# Design review of a minibinder against a cupin domain-containing protein

A phenylalanine on a β-strand of the target, a cupin domain-containing protein, was the most distinctive residue of the site, lying where a loop of the 81-residue minibinder met its first helix. All structures and effects on binding described here were computed by a structure prediction model, and none was measured in a laboratory.

Target sequence: MFEHQKNPPMEPVDEVDTTLAYIDLADVKLPAGAAPLEQRHLRFRRVDVAPGGIVPYHSHENRPAILFVFQGEIVEYNSKHEQPRVHKAPSIIAEFNEIWHWWKNETDGDVIIYAADLAETEKCAEGEC

Starting binder sequence: MRRREVELTEEEKKVRNFLFLLLAYMLAAKLYPDKEERERAWEALREAIIKALAELIGDPEKAKEMADETLEEIRKGFGEQ

The two are predicted to dock like this:
Amino acid sequence: MFEHQKNPPMEPVDEVDTTLAYIDLADVKLPAGAAPLEQRHLRFRRVDVAPGGIVPYHSHENRPAILFVFQGEIVEYNSKHEQPRVHKAPSIIAEFNEIWHWWKNETDGDVIIYAADLAETEKCAEGEC
Amino acid sequence: MRRREVELTEEEKKVRNFLFLLLAYMLAAKLYPDKEERERAWEALREAIIKALAELIGDPEKAKEMADETLEEIRKGFGEQ
């Protein structure tokens, strides 16, 4: 376990995550044999991270996501990479599988990340997304 | 209604569309269990993804490179596990 995984931030700091849109996948007809998506939405989000801000520790094992760094530069502390990974706009991050990470805006400018994910409908209703 | 939406800017609509295409690419392994159908779906989605990204960043060659790098990562993560 890398040092940056031993006491990761568990709460956001100067980070605002706004759901911009969603569609319940239960309302979308899927081809036969498709994975069961009935309990999820396809969700589009905007994440604003102020200077020094932190996106808290989380995993995408059960919540596949694609992120697009639209503005700025953010550092990812990832369970699979000992060295922090720097993501500068424009960049794409695909998130799935058992990776745990947290992110920090280590610059003096604002970071804007747009994200699309497959969020569990029940958990989102309970504010756990 | 769980379909409440904030009115998106035109740029945000483009980002949304691009990201939704990438999610569709990620899900193709689950939506198309037949390998040949899956490869055709991935091929069709790739062209749309590259076009959408090129529009967002204004650089078609960089968009193709970025998209193809990401799509290969997705294929390895879903298609080879």
């Amino acid at each position: 376990m890398f040092e940056h995984q031993k006491n990761p931030p568990m709460e956001p700091v100067d980070e605002v995550d706004t759901t911009l849109a969603y569609i319940d996948l239960a309302d979308v007809k899927l081809p036969a044999g498709a994975a069961p998506l009935e309990q999820r939405h396809l969700r589009f989000r905007r994440v604003d991270v102020a200077p020094g801000g932190i996106v808290p520790y989380h995993s995408h094992e059960n919540r596949p996501a694609i992120l697009f760094v639209f503005q700025g530069e953010i550092v990812e502390y990832n369970s699979k990479h000992e060295q922090p990974r720097v993501h500068k706009a424009p960049s794409i991050i695909a998130e799935f599988n058992e990776i745990w990470h947290w992110w920090k805006n280590e610059t003096d400018g604002d970071v804007i990340i747009y994200a699309a994910d497959l969020a569990e409908t029940e958990k989102c209703a309970e504010g756990e997304c | 209604m769980r379909r409440r939406e904030v009115e998106l800017t035109e740029e945000e609509k483009k980002v949304r569309n691009f990201l939704f295409l990438l999610l569709a690419y990620m899900l193709a392994a689950k939506l198309y269990p037949d390998k040949e159908e899956r490869e055709r779906a991935w091929e069709a989605l790739r062209e749309a993804i590259i076009k959408a990204l090129a529009e967002l960043i204004g650089d078609p060659e960089k968009a193709k490179e970025m998209a193809d790098e990401t799509l290969e990562e997705i294929r390895k993560g879903f298609g080879e596990q």

That residue was Phe44. The binder's first helix lay across it and the target's Ile66, Phe68 and Tyr114, while the binder's N-terminal segment ran alongside the target strand containing Leu20. The second and third helices covered the target's Phe68, Pro90, Ile92 and Phe96. Every replacement below was made in the binder, and each mutant was compared with the parent sequence, meaning the best design up to that point.

(1) L22N put a polar amide in place of a first-helix leucine that rested on the target's Ile66. The calculation was indifferent, and the parent sequence was kept. Asn22 still met Ile66, which suggested that this contact did not require a large hydrophobic side chain.

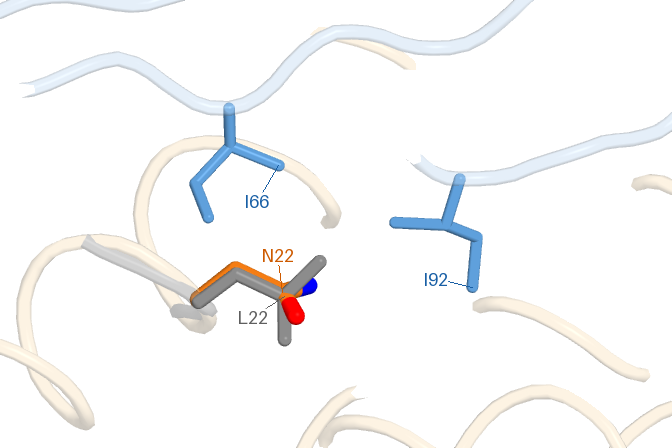
L22N is shown with the old side chain in gray, the new one in orange, and target residues Ile66 and Ile92 in blue. Dashes in these pictures mark polar contacts in a single prediction; the description keeps to bonds found in a majority of the models.

(2) I74V shortened a third-helix residue in contact with the target's Ala94. The mutant was neither favored nor disfavored and was not adopted. Val74 only grazed the target's Ala94 and Phe96, so close packing here probably contributed little.

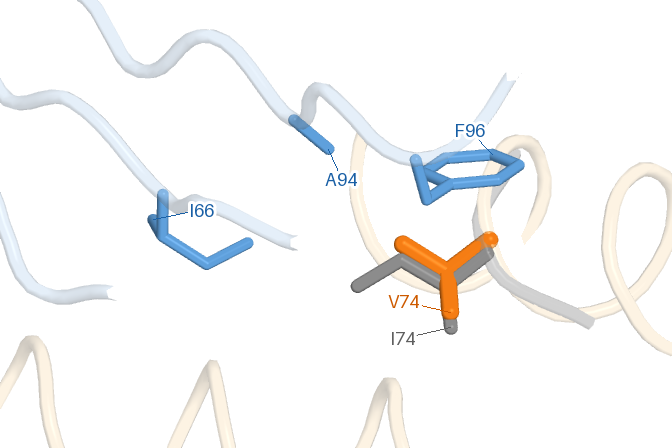
I74V is shown beside target residues Ile66, Ala94 and Phe96.

(3) M26L+A67V changed a first-helix methionine lying against the target's Pro64, Ile66 and Phe96, and a third-helix alanine with no lasting target contact. The calculation favored the pair, which entered the parent sequence. Leu26 leaned on Phe96, and Val67 brushed the target's Ile92. Farther away, binder Arg2 gained a backbone hydrogen bond to target Asp27, and binder Arg3 reached target Ile23. The binder may have settled better as a whole, but neither replacement could be credited alone.

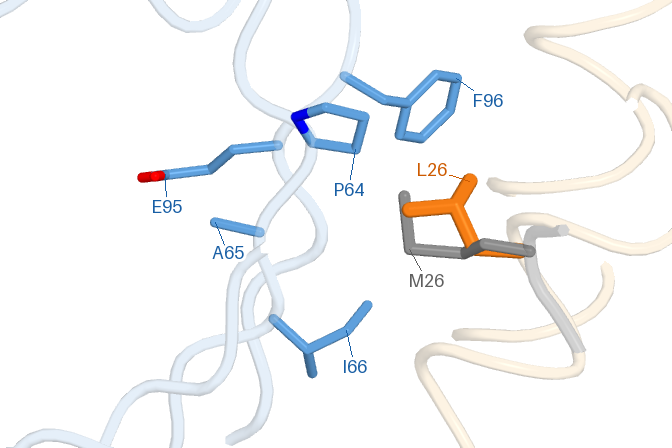
M26L is shown with target residues Pro64, Ile66 and Phe96.

(4) L53Y+M66K altered a second-helix leucine touching the target's Phe68 and a third-helix methionine spanning its Pro90, Ser91 and Ile92. This mutant was disfavored and set aside. Tyr53 reached both Phe68 and Ile92, but Lys66 kept only a faint contact with Ile92, and contacts along the first helix shifted. Trading methionine's nonpolar coverage for a charge was a plausible cost, although the bulkier tyrosine could also have been responsible.

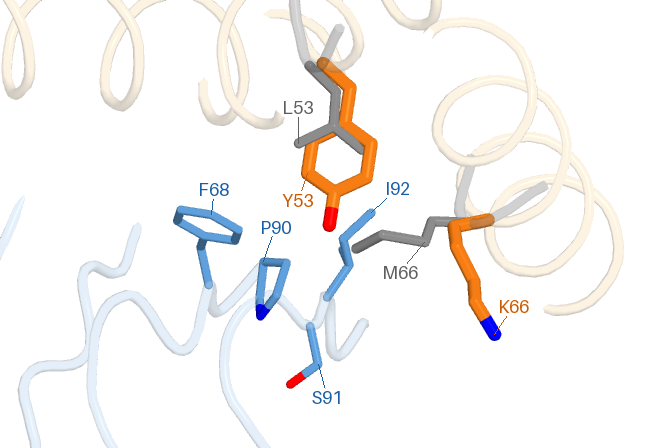
L53Y+M66K is shown with target residues Phe68, Pro90, Ser91 and Ile92.

(5) R4A+F78R replaced a strand arginine, which lay against the target's Tyr22 and paired with its backbone, and a third-helix phenylalanine that skimmed the target's Phe96. The calculation disfavored the combination. Both new residues kept those contacts, while binder Leu23 lost target Pro64. These small differences did not clearly explain the result.

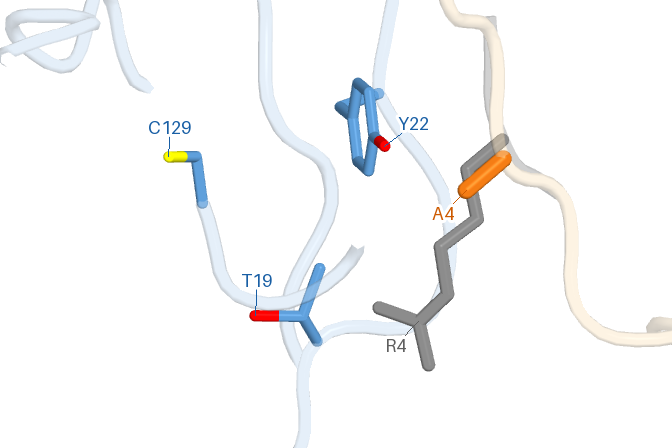
R4A is shown near target residues Thr19, Tyr22 and Cys129.

(6) R4F placed an aromatic ring at the same strand position, where arginine had contacted the target's Tyr22. It was favored and carried forward. Phe4 preserved the backbone pairing and spread over the target's Thr19, Leu20, Ala21 and Tyr22. Broader coverage of this strand apparently outweighed the loss of the hydrogen bond between binder Arg2 and target Asp27.

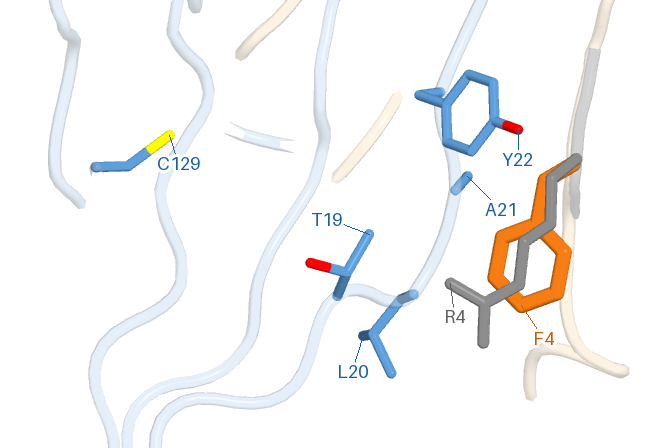
R4F is shown along target residues Thr19, Leu20, Ala21 and Tyr22.

(7) L22A trimmed the first-helix leucine, which by then touched the target's Ile66 and Ile92. The calculation favored this mutant, and it became the parent sequence. Ala22 still contacted Ile66, although binder Leu23 lost target Leu118. A small side chain with a strong helical preference may have let the helix sit more comfortably against the sheet.

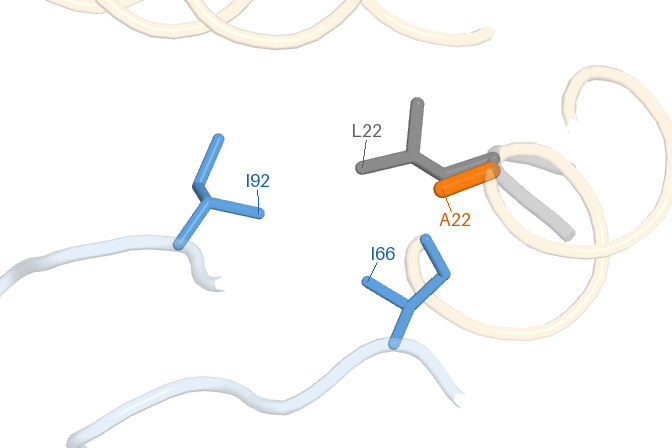
L22A is shown opposite target residues Ile66 and Ile92.

(8) E5R reversed the charge of a strand residue resting on the target's Ala21. It was strongly disfavored. Arg5 made only glancing contact with the target's Leu20, binder Met1 and Arg3 lost target Ile23, and binder Arg2 lost its backbone pairing with target Asp24. The replacement seemed to loosen the N-terminal strand well beyond its own position.

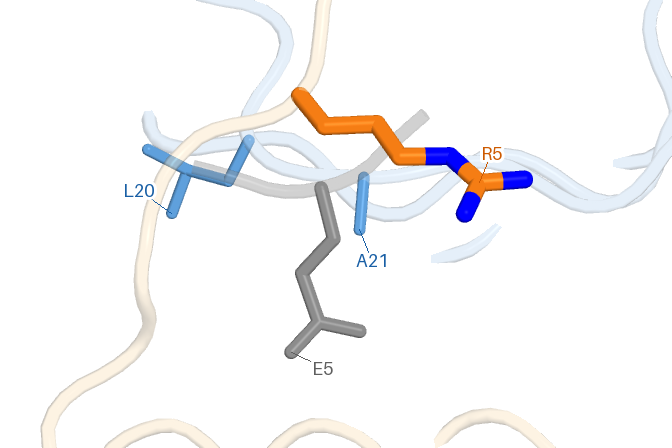
E5R is shown with target residues Leu20 and Ala21.

(9) R3Y exchanged a strand arginine touching the target's Ile23 for tyrosine. The calculation disfavored it. Tyr3 held on to Ile23, but the neighboring Phe4 lost target Leu20. The ring appeared to add no new contact and may have shifted the strand.

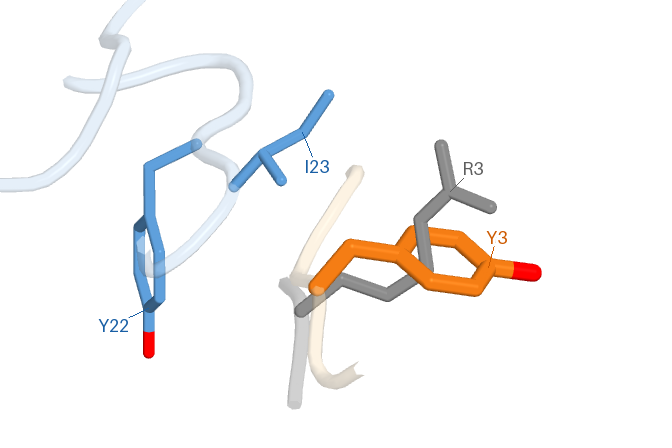
R3Y is shown beside target residues Tyr22 and Ile23.

(10) R16A+L26M removed a first-helix arginine lying on the target's Phe44 and restored methionine where leucine now met the target's Pro64, Ile66 and Phe96. The pair was heavily disfavored. Ala16 still touched Phe44, and Met26 kept leucine's partners while adding target Ala65. Binder Ile57 gained target Pro90, whereas binder Met1 and Leu23 lost target Ile23 and Ala65, respectively. Thinner coverage of Phe44 or crowding by methionine could have contributed, but the effects were not separable.

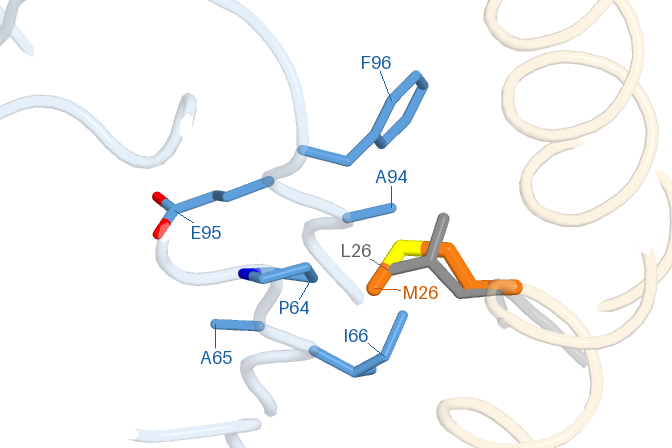
L26M is shown with target residues Pro64, Ala65, Ile66 and Phe96.

(11) R16E+F20Y changed the same arginine on the target's Phe44, together with a phenylalanine one turn along that touched the target's Leu42, Arg43, Phe44 and Ala116. Favored by the calculation, both replacements joined the parent sequence. Glu16 stayed on Phe44, while Tyr20 kept most of the ring contacts and formed a hydrogen bond to the Leu42 backbone. Binder Ile57 gained target Pro90, though some N-terminal contacts disappeared, including a salt bridge from binder Arg2 to target Asp24. The new hydrogen bond was one possible benefit, but the charge reversal could have mattered as much.

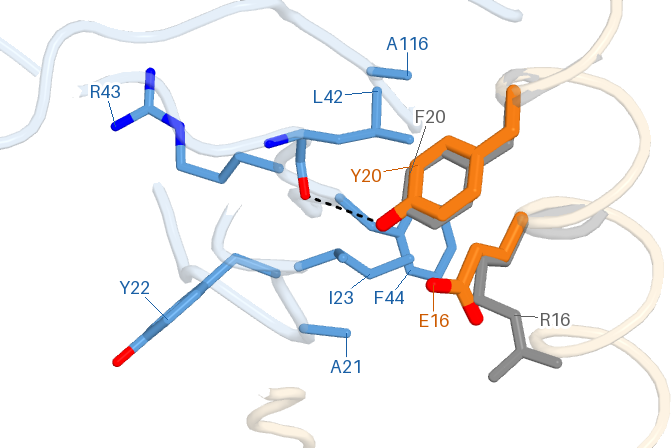
R16E+F20Y is shown with target residues Leu42, Arg43, Phe44 and Ala116.

(12) E16Y+P33L replaced the glutamate on the target's Phe44 and a loop proline against the target's Gly33. The calculation strongly disfavored this mutant. It could not be placed reliably on the target, so its contacts offered no explanation. Crowding near Phe44 and loss of proline's restraint on the loop were both possible.

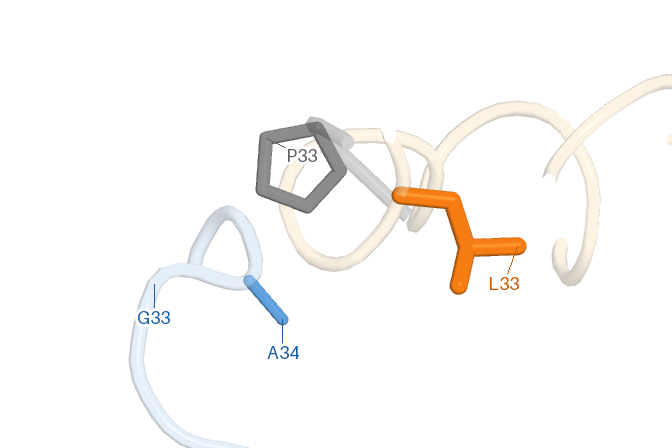
P33L is shown near target residues Gly33 and Ala34, with the mutant overlaid on the parent's pose.

(13) F78Y added a hydroxyl to the third-helix ring that lay against the target's Phe96. The calculation showed no clear preference, so Phe78 stayed. Tyr78 made the same contact, suggesting that either ring served equally well.

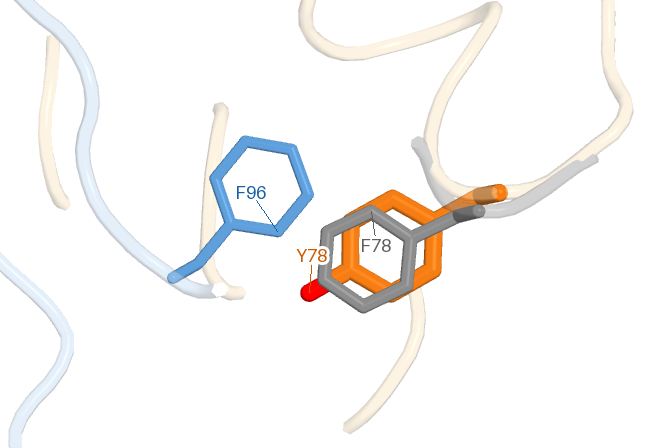
F78Y is shown next to target residue Phe96.

(14) E16A+Y20L changed the glutamate on the target's Phe44 and the tyrosine that covered its Leu42, Phe44 and Ala116 and bonded to the Leu42 backbone. The mutant was disfavored by a wide margin. Ala16 retained Phe44, but Leu20 reached only Leu42 and made no hydrogen bond. Losing the broad aromatic surface was a likely cause, although alanine at position 16 had also been present in mutant 10 and could not be cleared.

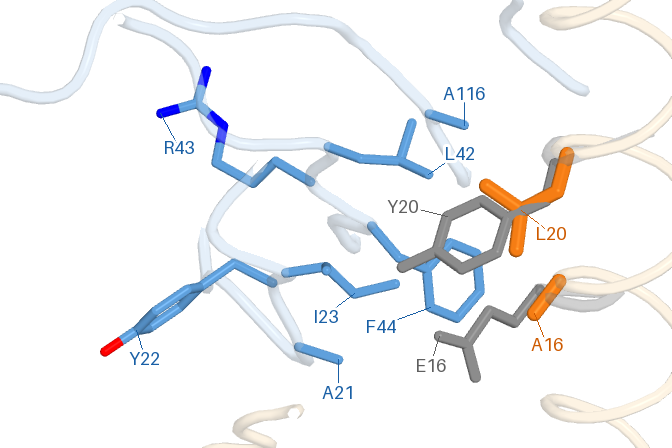
E16A+Y20L is shown with target residues Leu42, Phe44 and Ala116.

(15) E12K+E73P replaced two glutamates. Glu12 formed a salt bridge with the target's Arg46 and both touched and hydrogen-bonded to its Tyr114, while Glu73 in the third helix scarcely reached its Phe96. The calculation strongly disfavored the pair, and no dependable binding pose emerged. Lysine might have been repelled by Arg46, and proline might have disrupted the helix.

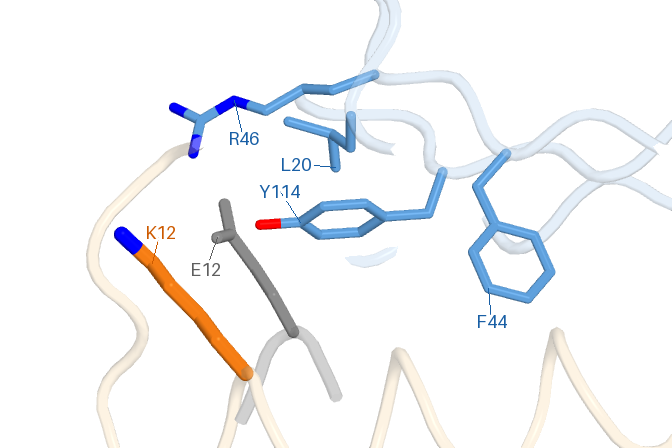
E12K is shown with target residues Leu20, Phe44, Arg46 and Tyr114.

(16) R3Y was tried on the updated parent sequence, in which Arg3 only brushed the target's Ala21, Tyr22 and Ile23. It was again disfavored. Tyr3 settled on Ile23, and binder Arg2 regained its salt bridge with target Asp24, so the contacts did not account for the outcome.

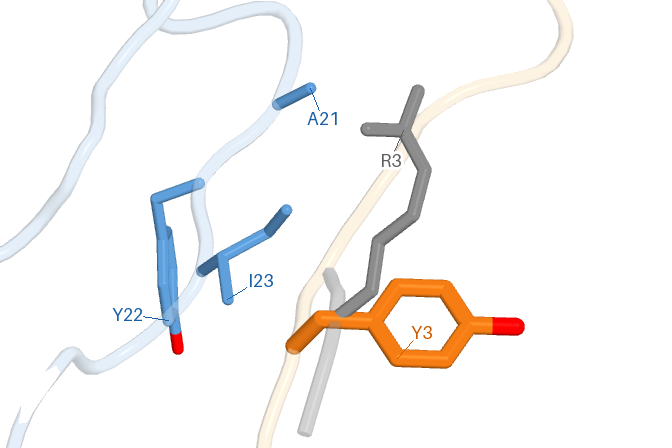
R3Y is shown along target residues Ala21, Tyr22 and Ile23.

(17) A22I enlarged the alanine facing the target's Ile66. The calculation heavily disfavored it. Ile22 kept that contact, but binder Leu26, Leu27 and Lys62 lost target Ile66, Pro64 and Pro90, respectively. The β-branched side chain probably wedged the helix away from the sheet, consistent with alanine's advantage over leucine and with asparagine merely matching leucine.

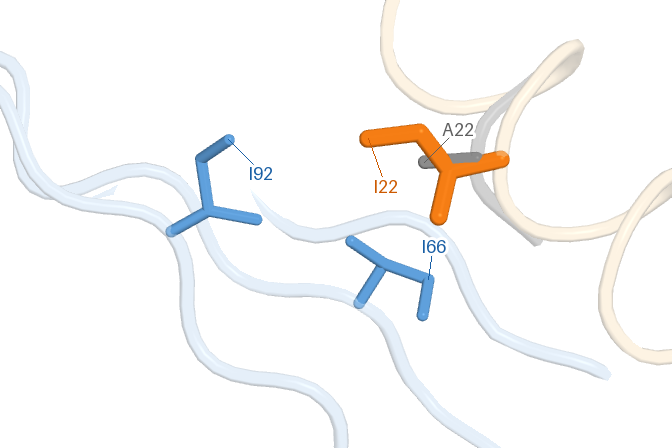
A22I is shown opposite target residues Ile66 and Ile92.

(18) E12I+G77S replaced the glutamate bonded to the target's Arg46 and Tyr114, and a third-helix glycine in faint contact with its Phe96 and Asn97. This mutant was strongly disfavored, and its position on the target was uncertain. Isoleucine could supply neither of glutamate's polar bonds. Together with mutant 15, this pointed to Glu12 as an anchor, though it was never replaced alone.

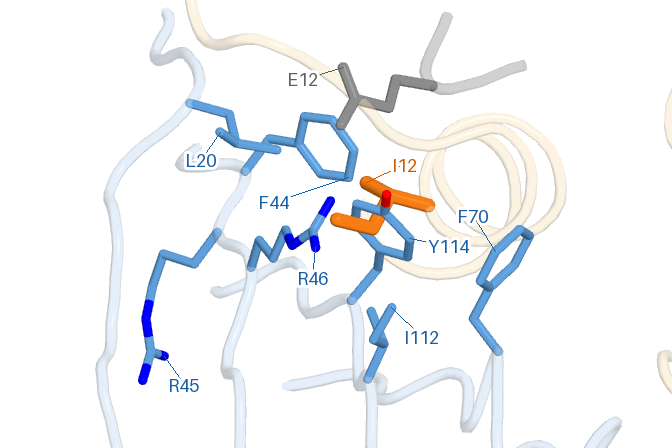
E12I is shown near target residues Phe44, Arg46 and Tyr114, with the mutant overlaid on the parent's pose.

(19) Y20W put a larger ring in place of the tyrosine that lay on the target's Leu42, Phe44 and Ala116 and bonded to the Leu42 backbone. The calculation rated the two about equally, and Tyr20 was retained. Trp20 lacked the hydrogen bond but additionally reached the target's Ile23 and Arg43. Binder Arg3 gained backbone pairing with target Tyr22, and binder Val15 and Leu26 gained target Phe70 and Ala65, respectively. The wider contact may have compensated for the missing bond.

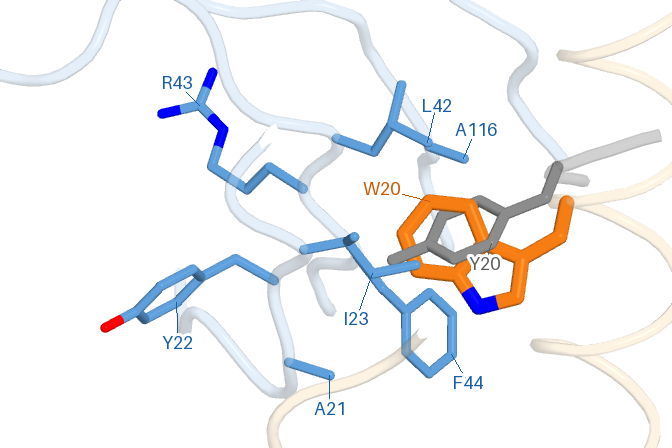
Y20W is shown with target residues Ile23, Leu42, Arg43, Phe44 and Ala116.

The best design overall was mutant 11, which carried R4F+R16E+F20Y+L22A+M26L+A67V. The calculation strongly favored it over the starting design and predicted its interface with confidence.

Final binder sequence: MRRFEVELTEEEKKVENFLYLALAYLLAAKLYPDKEERERAWEALREAIIKALAELIGDPEKAKEMVDETLEEIRKGFGEQ

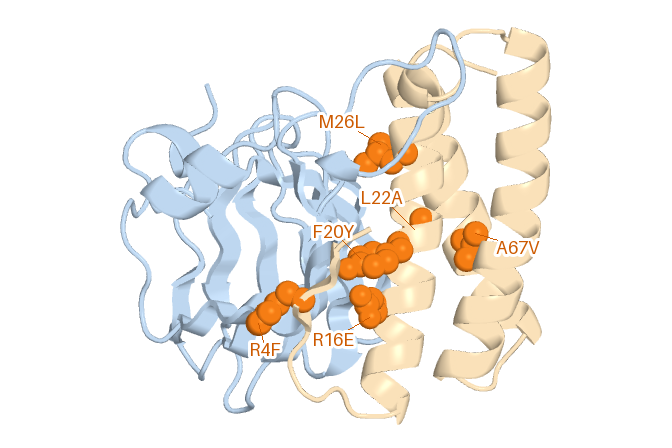
The whole final complex is shown with the target in pale blue, the binder in pale orange, and side chains that differ from the start as orange spheres.

The predictions favored a binder with a largely nonpolar helix face laid across the target's Phe44, Ile66, Phe68, Tyr114 and Ala116. Binder Val15, Phe18, Leu19 and Leu23 formed that face, although none was varied. Beside them, the preferred designs had a small alanine at position 22 and an aromatic ring at position 20, where tyrosine and tryptophan were comparable. They kept Glu12 opposite the target's Arg46 and Tyr114, and Met66 over its Pro90 and Ile92. Binder Glu16, Leu26 and Val67 were favored only as members of pairs. Along the target strand from Leu20 to Asp24, the predictions favored backbone pairing by a binder strand bearing Arg3, Phe4 and Glu5. Binder positions 74 and 78 tolerated conservative changes.

The clearest things to avoid, by the same predictions, were isoleucine at binder position 22, arginine at 5 and tyrosine at 3. Less direct evidence from paired replacements also argued against removing the carboxylate at 12 or the ring at 20, placing alanine at 16 or lysine at 66, and putting proline in the third helix.